The site addressed here on a 3-ketoacyl-ACP reductase from Pseudomonadota poses a mixed chemical problem. Its strands offer backbone hydrogen bonds, its helices present aliphatic side chains interspersed with lysines, and a loop places an arginine and a glutamate directly after two leucines. A binder must compensate for the water it displaces from each of these surfaces.

The target sequence is: MTRAAVPLLREGAAIVNVASDTALWGAPRLMAYVASKGAVIAMTRSMARELGEKRIRINAIAPGLTRVEATEYVPAERHQLYENGRALSGAQQPEDVTGSVVWLLSDLSRFITGQLIPVNGGFVFN

The starting antibody Fv is: VH: QVQLVESGGGVVRPGRSLRLSCAASGFTFSSYDMNWVRQAPGKGLEWVAYISKDGSSKYYRDSVKGRFTISRDDSKNTLYLQMNSLRTEDTAVYYCARYPGGGMIILNGPGIPPVWGLGTTVTVSS VL: DIVMTQSPLSLSVTPGEPASISCRSSQSLQLIPGLDLLDWYLQKPGHSPQLLIYLGSNRASGVPDRFSGSGSGTEYTLKISRVEAEDVGVYYCMQEFYNPDTFGQGTKLEIK

Backbone model:
């Protein structure tokens, strides 16, 4: 018998999967990374259907290259490619991404599930 | 400089009231669910109360229900715990916390880091 | 409320040796295969709790790779492959599946 559990008792359970915009524009010399992030996008869609019965939402974001400690090793020419190619030109900061995550985890997005949202200042479109 | 700072603790007799405050800085306070967690001397962590980001949902552990009230003032970036009818078993260090529980799930990327205050001490004794 | 039961409640370990802490929940914490809503925290003496492992097996930022989490359903394990002096403190599992969130009783790790 599996009818006893209420899976989540808090308001608006939601999941955000972190993909990458490299899977959208096809970043060269990153084929394994691109493939893994493409899988994240596909899994998000499948999980949305499975979780829908429980009223749990799952969406993916595809961030662009973000200026943080973990990306300092990325070559300057890749940083420049992004910074010059965005509709909202310049470097992407962590706070440029966190708002979208919080929004997708909130009731303000309560009818959005299975979707991919690029968060990259308009570097590439979906 | 994401930070939570609790205040309002003290020594009081049983049956009295105290109001705890938690000042938040370095993040968008109104976007996050918040919690109070306590730790009696020499004991483990014990969740006390929860408030949703919009203030519409509040939950309490059974032993404090009817005596404690959680609230928030987003214009002041402050979380509150009104503690009435205090008992000796309420003696503890009280932490305010922003942690990723309660249905806010992030996959394949860095989560939203939990933030805990340093705590404020409440002592209830005759 | 979901009851979280830790074992052992106290652990004394020689530096360099492994340690293992188990956590059992009164109900399944598995949302879907591969996604368990269980976290591990360390509270060092005199400090607030710090996240070690989230969602069963994911290491938090800055946490050394000697820490690992495993398990699914109702049984979970935190392992430290080689205990160091800085690992002293109280370890808690916490479930985030059901309201209210609940903690295990804590496991005190000491150096022998």
């Amino acid at each position: 018998m599996t009818r006893a559990a209420v899976p989540l008792l808090r308001e608006g359970a939601a999941i955000v999967n972190v993909a990458s915009d490299t899977a959208l524009w096809g970043a060269p010399r990153l084929m394994a990374y691109v493939a893994s992030k493409g899988a994240v996008i596909a899994m998000t869609r499948s999980m949305a259907r499975e979780l829908g019965e429980k009223r749990i939402r799952i969406n993916a974001i595809a961030p662009g290259l973000t200026r943080v400690e973990a990306t300092e090793y990325v070559p300057a020419e890749r940083h420049q490619l992004y910074e010059n190619g965005r509709a909202l030109s310049g470097a992407q900061q962590p706070e440029d991404v966190t708002g979208s995550v919080v929004w997708l985890l909130s009731d303000l997005s309560r009818f959005i599930t299975g979707q991919l949202i690029p968060v990259n200042g308009g570097f590439v479109f979906n | 400089q994401v930070q939570l700072v609790e205040s309002g603790g003290g020594v009081v007799r049983p049956g009295r009231s105290l109001r705890l405050s938690c000042a938040a800085s370095g993040f968008t306070f109104s976007s996050y669910d918040m919690n109070w967690v306590r730790q009696a001397p020499g004991k483990g962590l014990e969740w006390v109360a929860y408030i949703s980001k919009d203030g519409s949902s509040k939950y309490y552990r059974d032993s404090v229900k009817g005596r404690f009230t959680i609230s928030r003032d987003d214009s002041k970036n402050t979380l509150y715990l009104q503690m009435n009818s205090l008992r000796t078993e309420d003696t503890a260090v009280y932490y305010c916390a922003r942690y990723p529980g309660g249905g806010m799930i992030i996959l394949n990327g860095p989560g939203i880091p939990p933030v805990w205050g340093l705590g404020t001490t409440v002592t209830v004794s005759s | 409320d979901i009851v979280m039961t830790q074992s052992p409640l106290s652990l004394s370990v020689t530096p360099g040796e492994p340690a293992s802490i188990s956590c059992r929940s009164s109900q399944s914490l598995q949302l879907i295969p591969g996604l368990d809503l269980l976290d591990w925290y360390l509270q060092k003496p005199g400090h607030s709790p710090q996240l070690l492992i989230y969602l069963g097996s994911n290491r938090a930022s800055g946490v050394p790779d000697r820490f690992s989490g495993s398990g699914s359903g109702t049984e979970y394990t935190l392992k430290i492959s080689r205990v160091e002096a800085e690992d002293v403190g109280v370890y808690y599992c916490m479930q985030e599946f059901y309201n209210p969130d609940t903690f295990g009783q804590g496991t005190k790790l000491e150096i022998k």

Numbering is sequential along each chain and follows no antibody scheme. Binder residues are marked VH or VL, and unmarked residues belong to the target. All structures and changes in binding are computed predictions, not laboratory measurements.

Initially, CDR-H3 pairs its backbone with the target strand at A14, V16 and V18, CDR-L1 rests on M47, L51 and I56, and CDR-L3 meets the loop around R10. Each round applies its swaps to the incumbent, the best design so far.

## Round 1: VH L107Y

VH L107 in CDR-H3 lies against I15 and N17 and forms backbone hydrogen bonds with V16 and V18. If it is swapped for tyrosine, predicted binding falls sharply, and the starting design remains the incumbent.

Tyrosine keeps the backbone bonds but loses I15. The pose shifts, and VL L31 leaves L51 and I56, suggesting that the ring fits only by displacing the binder.

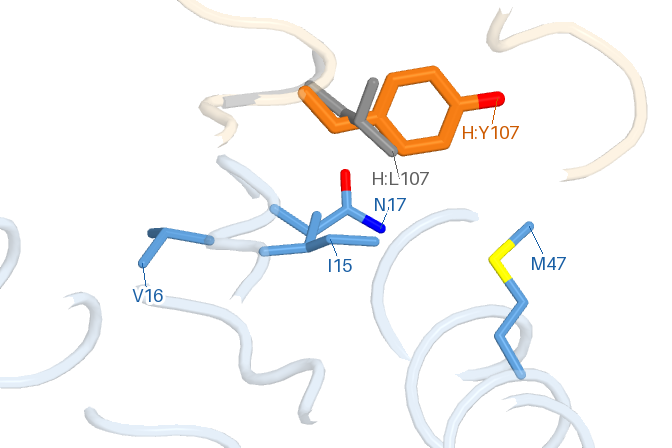
VH L107Y is shown near I15, V16, N17 and M47, with the old side chain gray, the new one orange and target residues blue. In every panel, a dashed line is a polar contact in that particular model; the discussion ignores those that don't recur across predictions.

## Round 2: VH I105W

VH I105, in the same loop, touches I15 and pairs with the backbone of A14 and V16. Tryptophan, when placed here, shifts predicted binding favorably and is carried forward.

It preserves these contacts, while elsewhere VL I32 gains E50, VH I106 loses L105 and VH L107 loses N17. The broad indole may cover more surface, although the contacts do not clearly explain the gain.

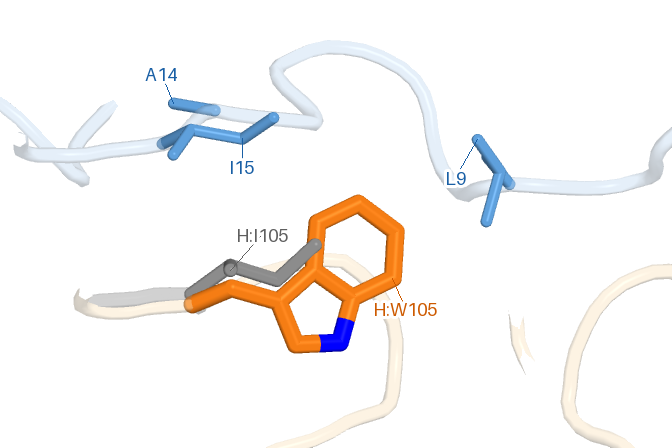
VH I105W is shown beside L9, A14 and I15.

## Round 3: VL L31E

VL L31 in CDR-L1 nestles among L51, K54 and I56. The predicted effect of glutamate on binding is strongly unfavorable, so leucine stays.

Glutamate forms a salt bridge and a backbone hydrogen bond with K54 and touches L9 and I56, but gives up L51. The ion pair probably cannot repay the cost of dehydrating a carboxylate in this largely nonpolar patch.

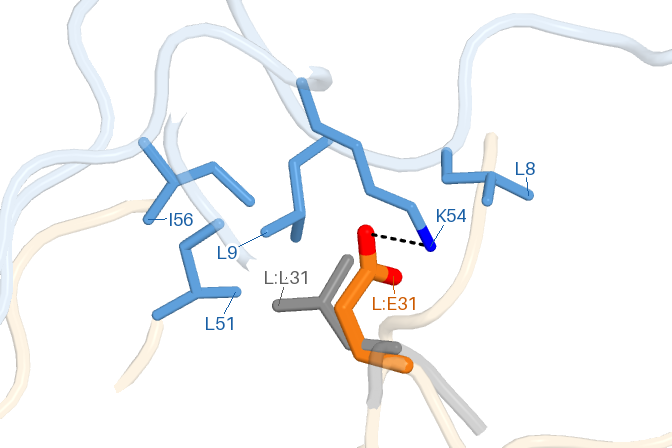
VL L31E is shown among L8, L9, L51, K54 and I56.

## Round 4: VH D33E and VL Q27V

Neither VH D33 in CDR-H1 nor VL Q27 in CDR-L1 touches the target consistently. With both swaps, predicted binding goes up, and the pair joins the incumbent.

VH E33 forms a salt bridge with R10, whereas VL V27 finds no lasting partner. VH I106 regains L105, VH L107 regains N17 and VL F97 meets L9, while VL I32 releases E50. Glutamate's extra reach is a plausible cause, but neither swap is tested alone.

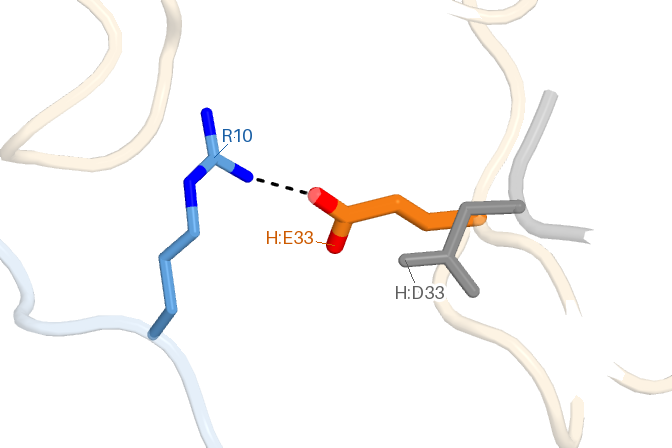
VH D33E is shown with R10, the old binder superimposed on the new pose.

## Round 5: VL E96R and VL D101L

Both CDR-L3 residues engage R10, VL E96 through a backbone hydrogen bond and VL D101 through a salt bridge. Evaluated together, the swaps severely hurt predicted binding and are discarded.

The variant cannot be placed reliably on the target, so its contacts are unknown. Removing two acids and adding a positive charge near R10 plausibly makes the region inhospitable to arginine, though each swap's share is unresolved.

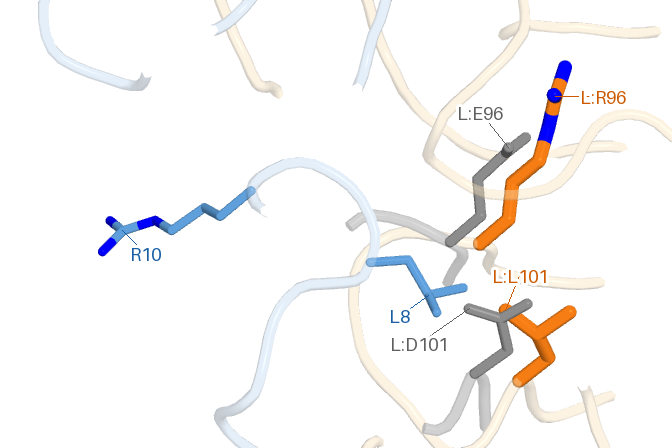
VL E96R and VL D101L are shown with L8 and R10.

## Round 6: VH G103Y

VH G103 in CDR-H3 shares a main-chain hydrogen bond with A14. On this prediction, tyrosine would make binding much weaker, and glycine is retained.

The bond survives and tyrosine reaches L9 and R10, but VL Y98 loses L9, VL L31 loses I56 and VH I106 loses L105. The added bulk appears to disturb packing across both chains.

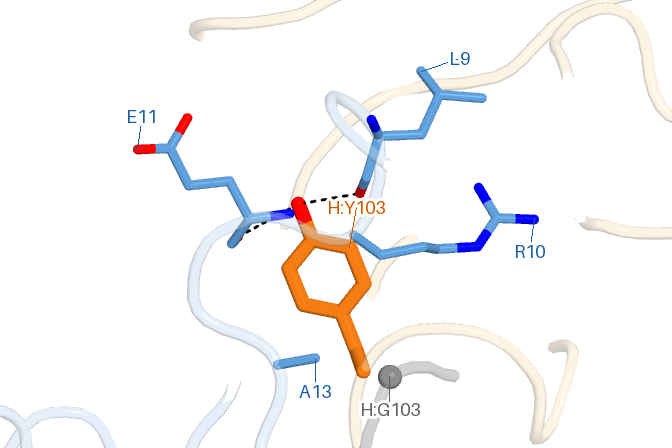
VH G103Y is shown near L9, R10, E11 and A13.

## Round 7: VH G102W

The neighboring VH G102 only grazes R10. If it becomes tryptophan, modelled binding drops steeply, so the incumbent stands.

The indole lies against R10, but VH W105 loses its contact with A13, and VL F97 and VL Y98 both lose L9. A large ring again seems to crowd residues already in place.

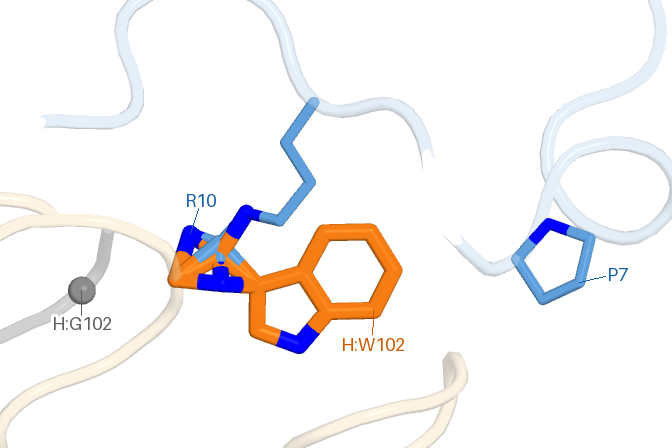
VH G102W is shown with P7 and R10.

## Round 8: VL F97L

VL F97 in CDR-L3 rests on L9. Leucine, when placed in the incumbent, moves computed binding in a favorable direction and is kept.

It still touches L9 and adds a hydrogen bond between its backbone and that of R10. The smaller side chain may let the two loops settle closer together.

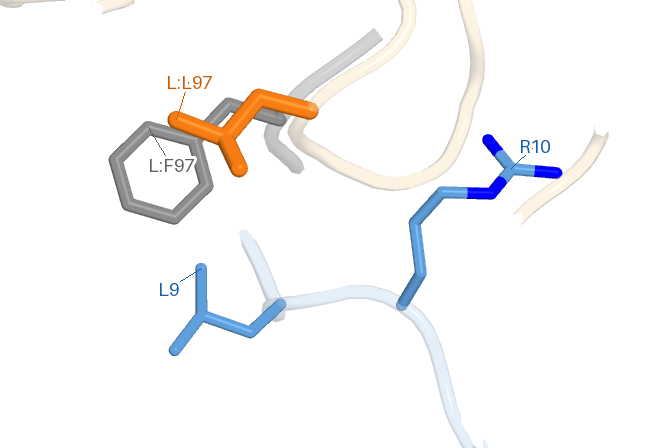
VL F97L is shown beside L9 and R10.

## Round 9: VL L31D

VL L31 still contacts L51, K54 and I56. The expected effect of aspartate on binding is highly unfavorable, and the swap is dropped.

Aspartate forms a salt bridge with K54 but reproduces none of leucine's packing, and VL Y98 loses a contact with L8. Both acids thus reach the lysine and fare poorly, implying that nonpolar contact matters more here than charge pairing.

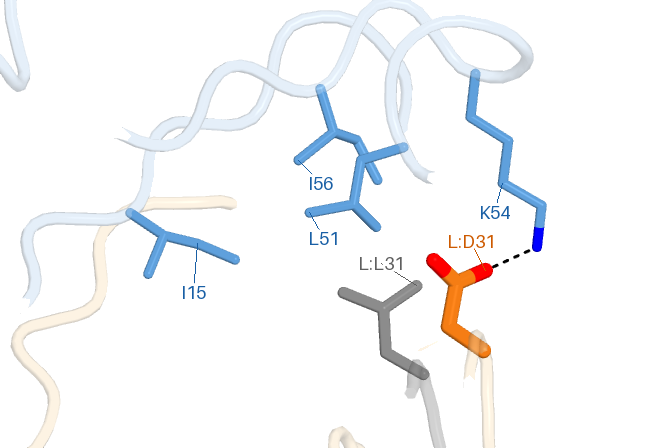
VL L31D is shown among I15, L51, K54 and I56.

## Round 10: VH M104D

VH M104 in CDR-H3 leans on L105 in a target helix. With aspartate here, predicted binding goes far down, so methionine remains.

Aspartate still touches L105, but VH I106 no longer does. Holding a charge against a hydrophobic side chain is the likely penalty.

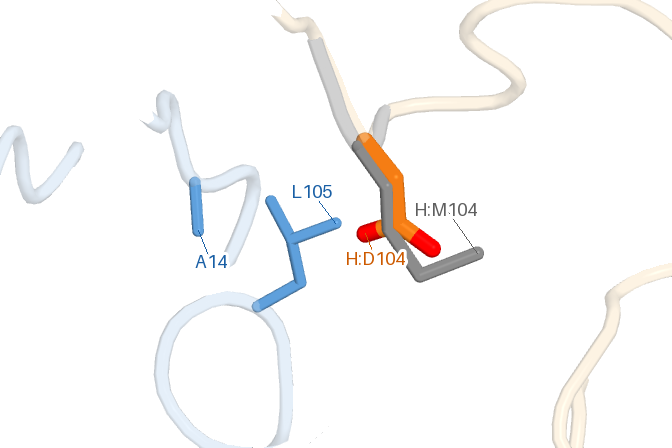
VH M104D is shown with A14 and L105.

## Round 11: VH W105I

VH W105 now covers R10, A13 and I15 while pairing with A14 and V16. When evaluated, the reversion to isoleucine greatly hurts modelled binding, and tryptophan stays.

Isoleucine keeps the backbone bonds and I15 but reaches neither R10 nor A13. This supports the inference that the indole helps by spanning the strand and the adjoining loop.

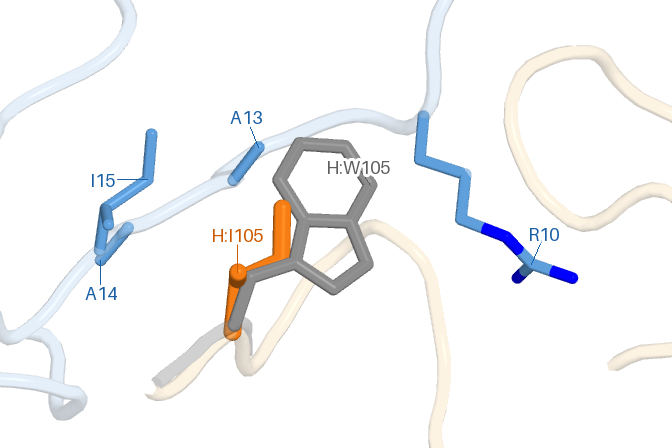
VH W105I is shown near R10, A13, A14 and I15.

## Round 12: VH M104G and VH W105I

VH M104 touches L105, and the VH W105 side chain touches R10, A13 and I15. On this prediction, the two swaps would make binding weaker, and neither is adopted.

Glycine merely brushes A14 and L105, and isoleucine keeps I15 and its backbone bonds. VH G103 loses A14 and VH I106 loses L105. R10 trades its salt bridge with VL D101 for one with VL E96 and gains a backbone hydrogen bond from VH G101. The setback is smaller than for the reversion alone, perhaps because glycine permits this rearrangement, so methionine itself may not be essential.

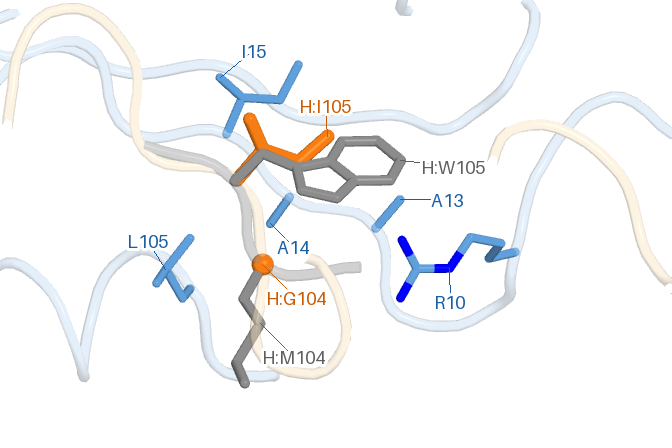
VH M104G and VH W105I are shown with R10, A13, A14, I15 and L105.

## Round 13: VH Y59M and VL Y98D

VH Y59 in CDR-H2 skims L8, while VL Y98 in CDR-L3 lies across P7, L8 and L9. If both swaps are made, predicted binding goes down, leaving the incumbent unchanged.

VH M59 makes no persistent contact, and VL D98 retains only L9. The backbone bonds from VL L97 to R10 and VL N99 to L8 disappear. Loss of the CDR-L3 ring may loosen the loop, but the two swaps cannot be separated.

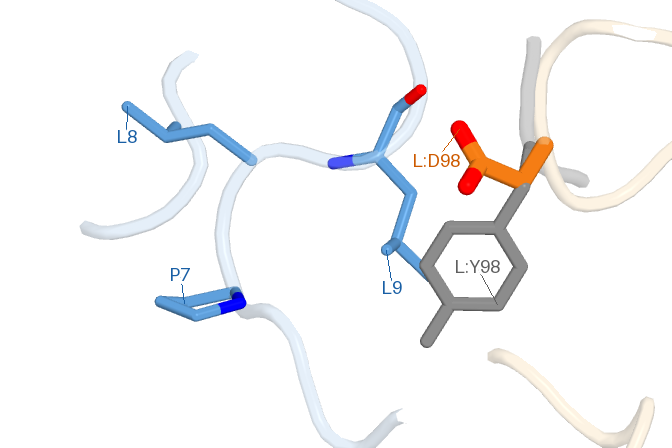
VL Y98D is shown beside P7, L8 and L9.

## Round 14: VH I106W and VL D101W

VH I106 in CDR-H3 sits against V101 and L105, and VL D101 pairs with the charge of R10. Evaluated jointly, the tryptophans badly hurt predicted binding and are rejected.

VH W106 keeps only V101, VL W101 has no stable partner, and VL L97 loses its backbone bond to R10. Poorer helix packing, the missing salt bridge or both could be responsible.

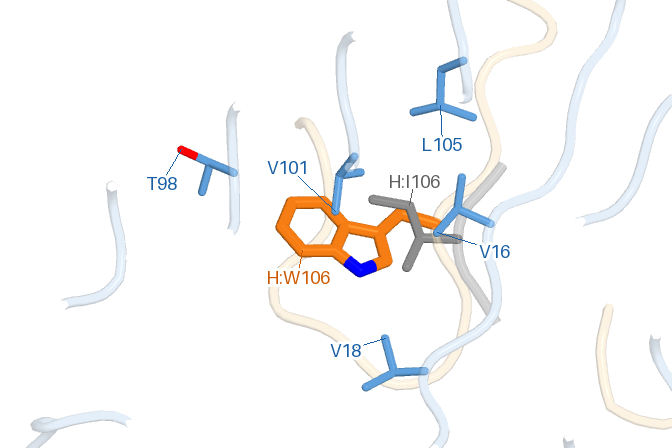
VH I106W is shown among V16, V18, T98, V101 and L105.

## The resulting interface

The best design overall emerges from round 8 and carries VH D33E, VH I105W, VL Q27V and VL F97L. Its interface is modelled with confidence, and its predicted binding is far better than that of the starting Fv.

Its sequence is: VH: QVQLVESGGGVVRPGRSLRLSCAASGFTFSSYEMNWVRQAPGKGLEWVAYISKDGSSKYYRDSVKGRFTISRDDSKNTLYLQMNSLRTEDTAVYYCARYPGGGMWILNGPGIPPVWGLGTTVTVSS VL: DIVMTQSPLSLSVTPGEPASISCRSSVSLQLIPGLDLLDWYLQKPGHSPQLLIYLGSNRASGVPDRFSGSGSGTEYTLKISRVEAEDVGVYYCMQELYNPDTFGQGTKLEIK

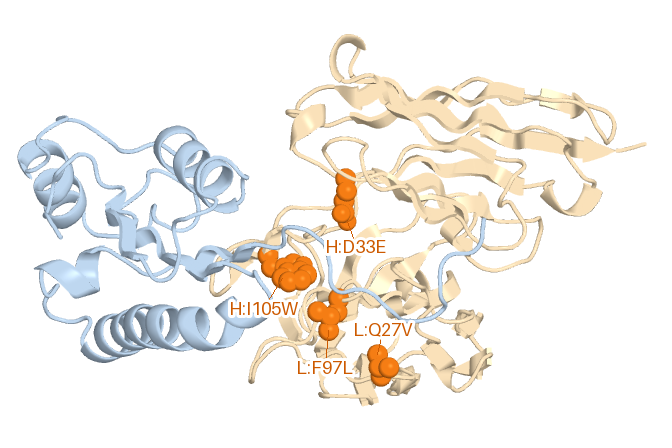
The final complex is shown with the target pale blue, the binder pale orange and side chains that differ from the start as orange spheres.

The predictions favor a CDR-H3 that pairs with the strand at A14, V16 and V18, with a broad aromatic at VH 105, leucine rather than tyrosine at VH 107, and glycine rather than large rings at VH 102 and VH 103. Facing the helices, they favor a nonpolar side chain at VL 31, no acid at VH 104 and, less certainly, isoleucine at VH 106.

At the target loop, they prefer leucine to phenylalanine at VL 97. Paired swaps also point to an aromatic at VL 98 and acids around R10 at VH 33, VL 96 and VL 101. The changes to avoid, on these predictions, are those that gain one salt bridge or ring contact at the expense of the surrounding packing.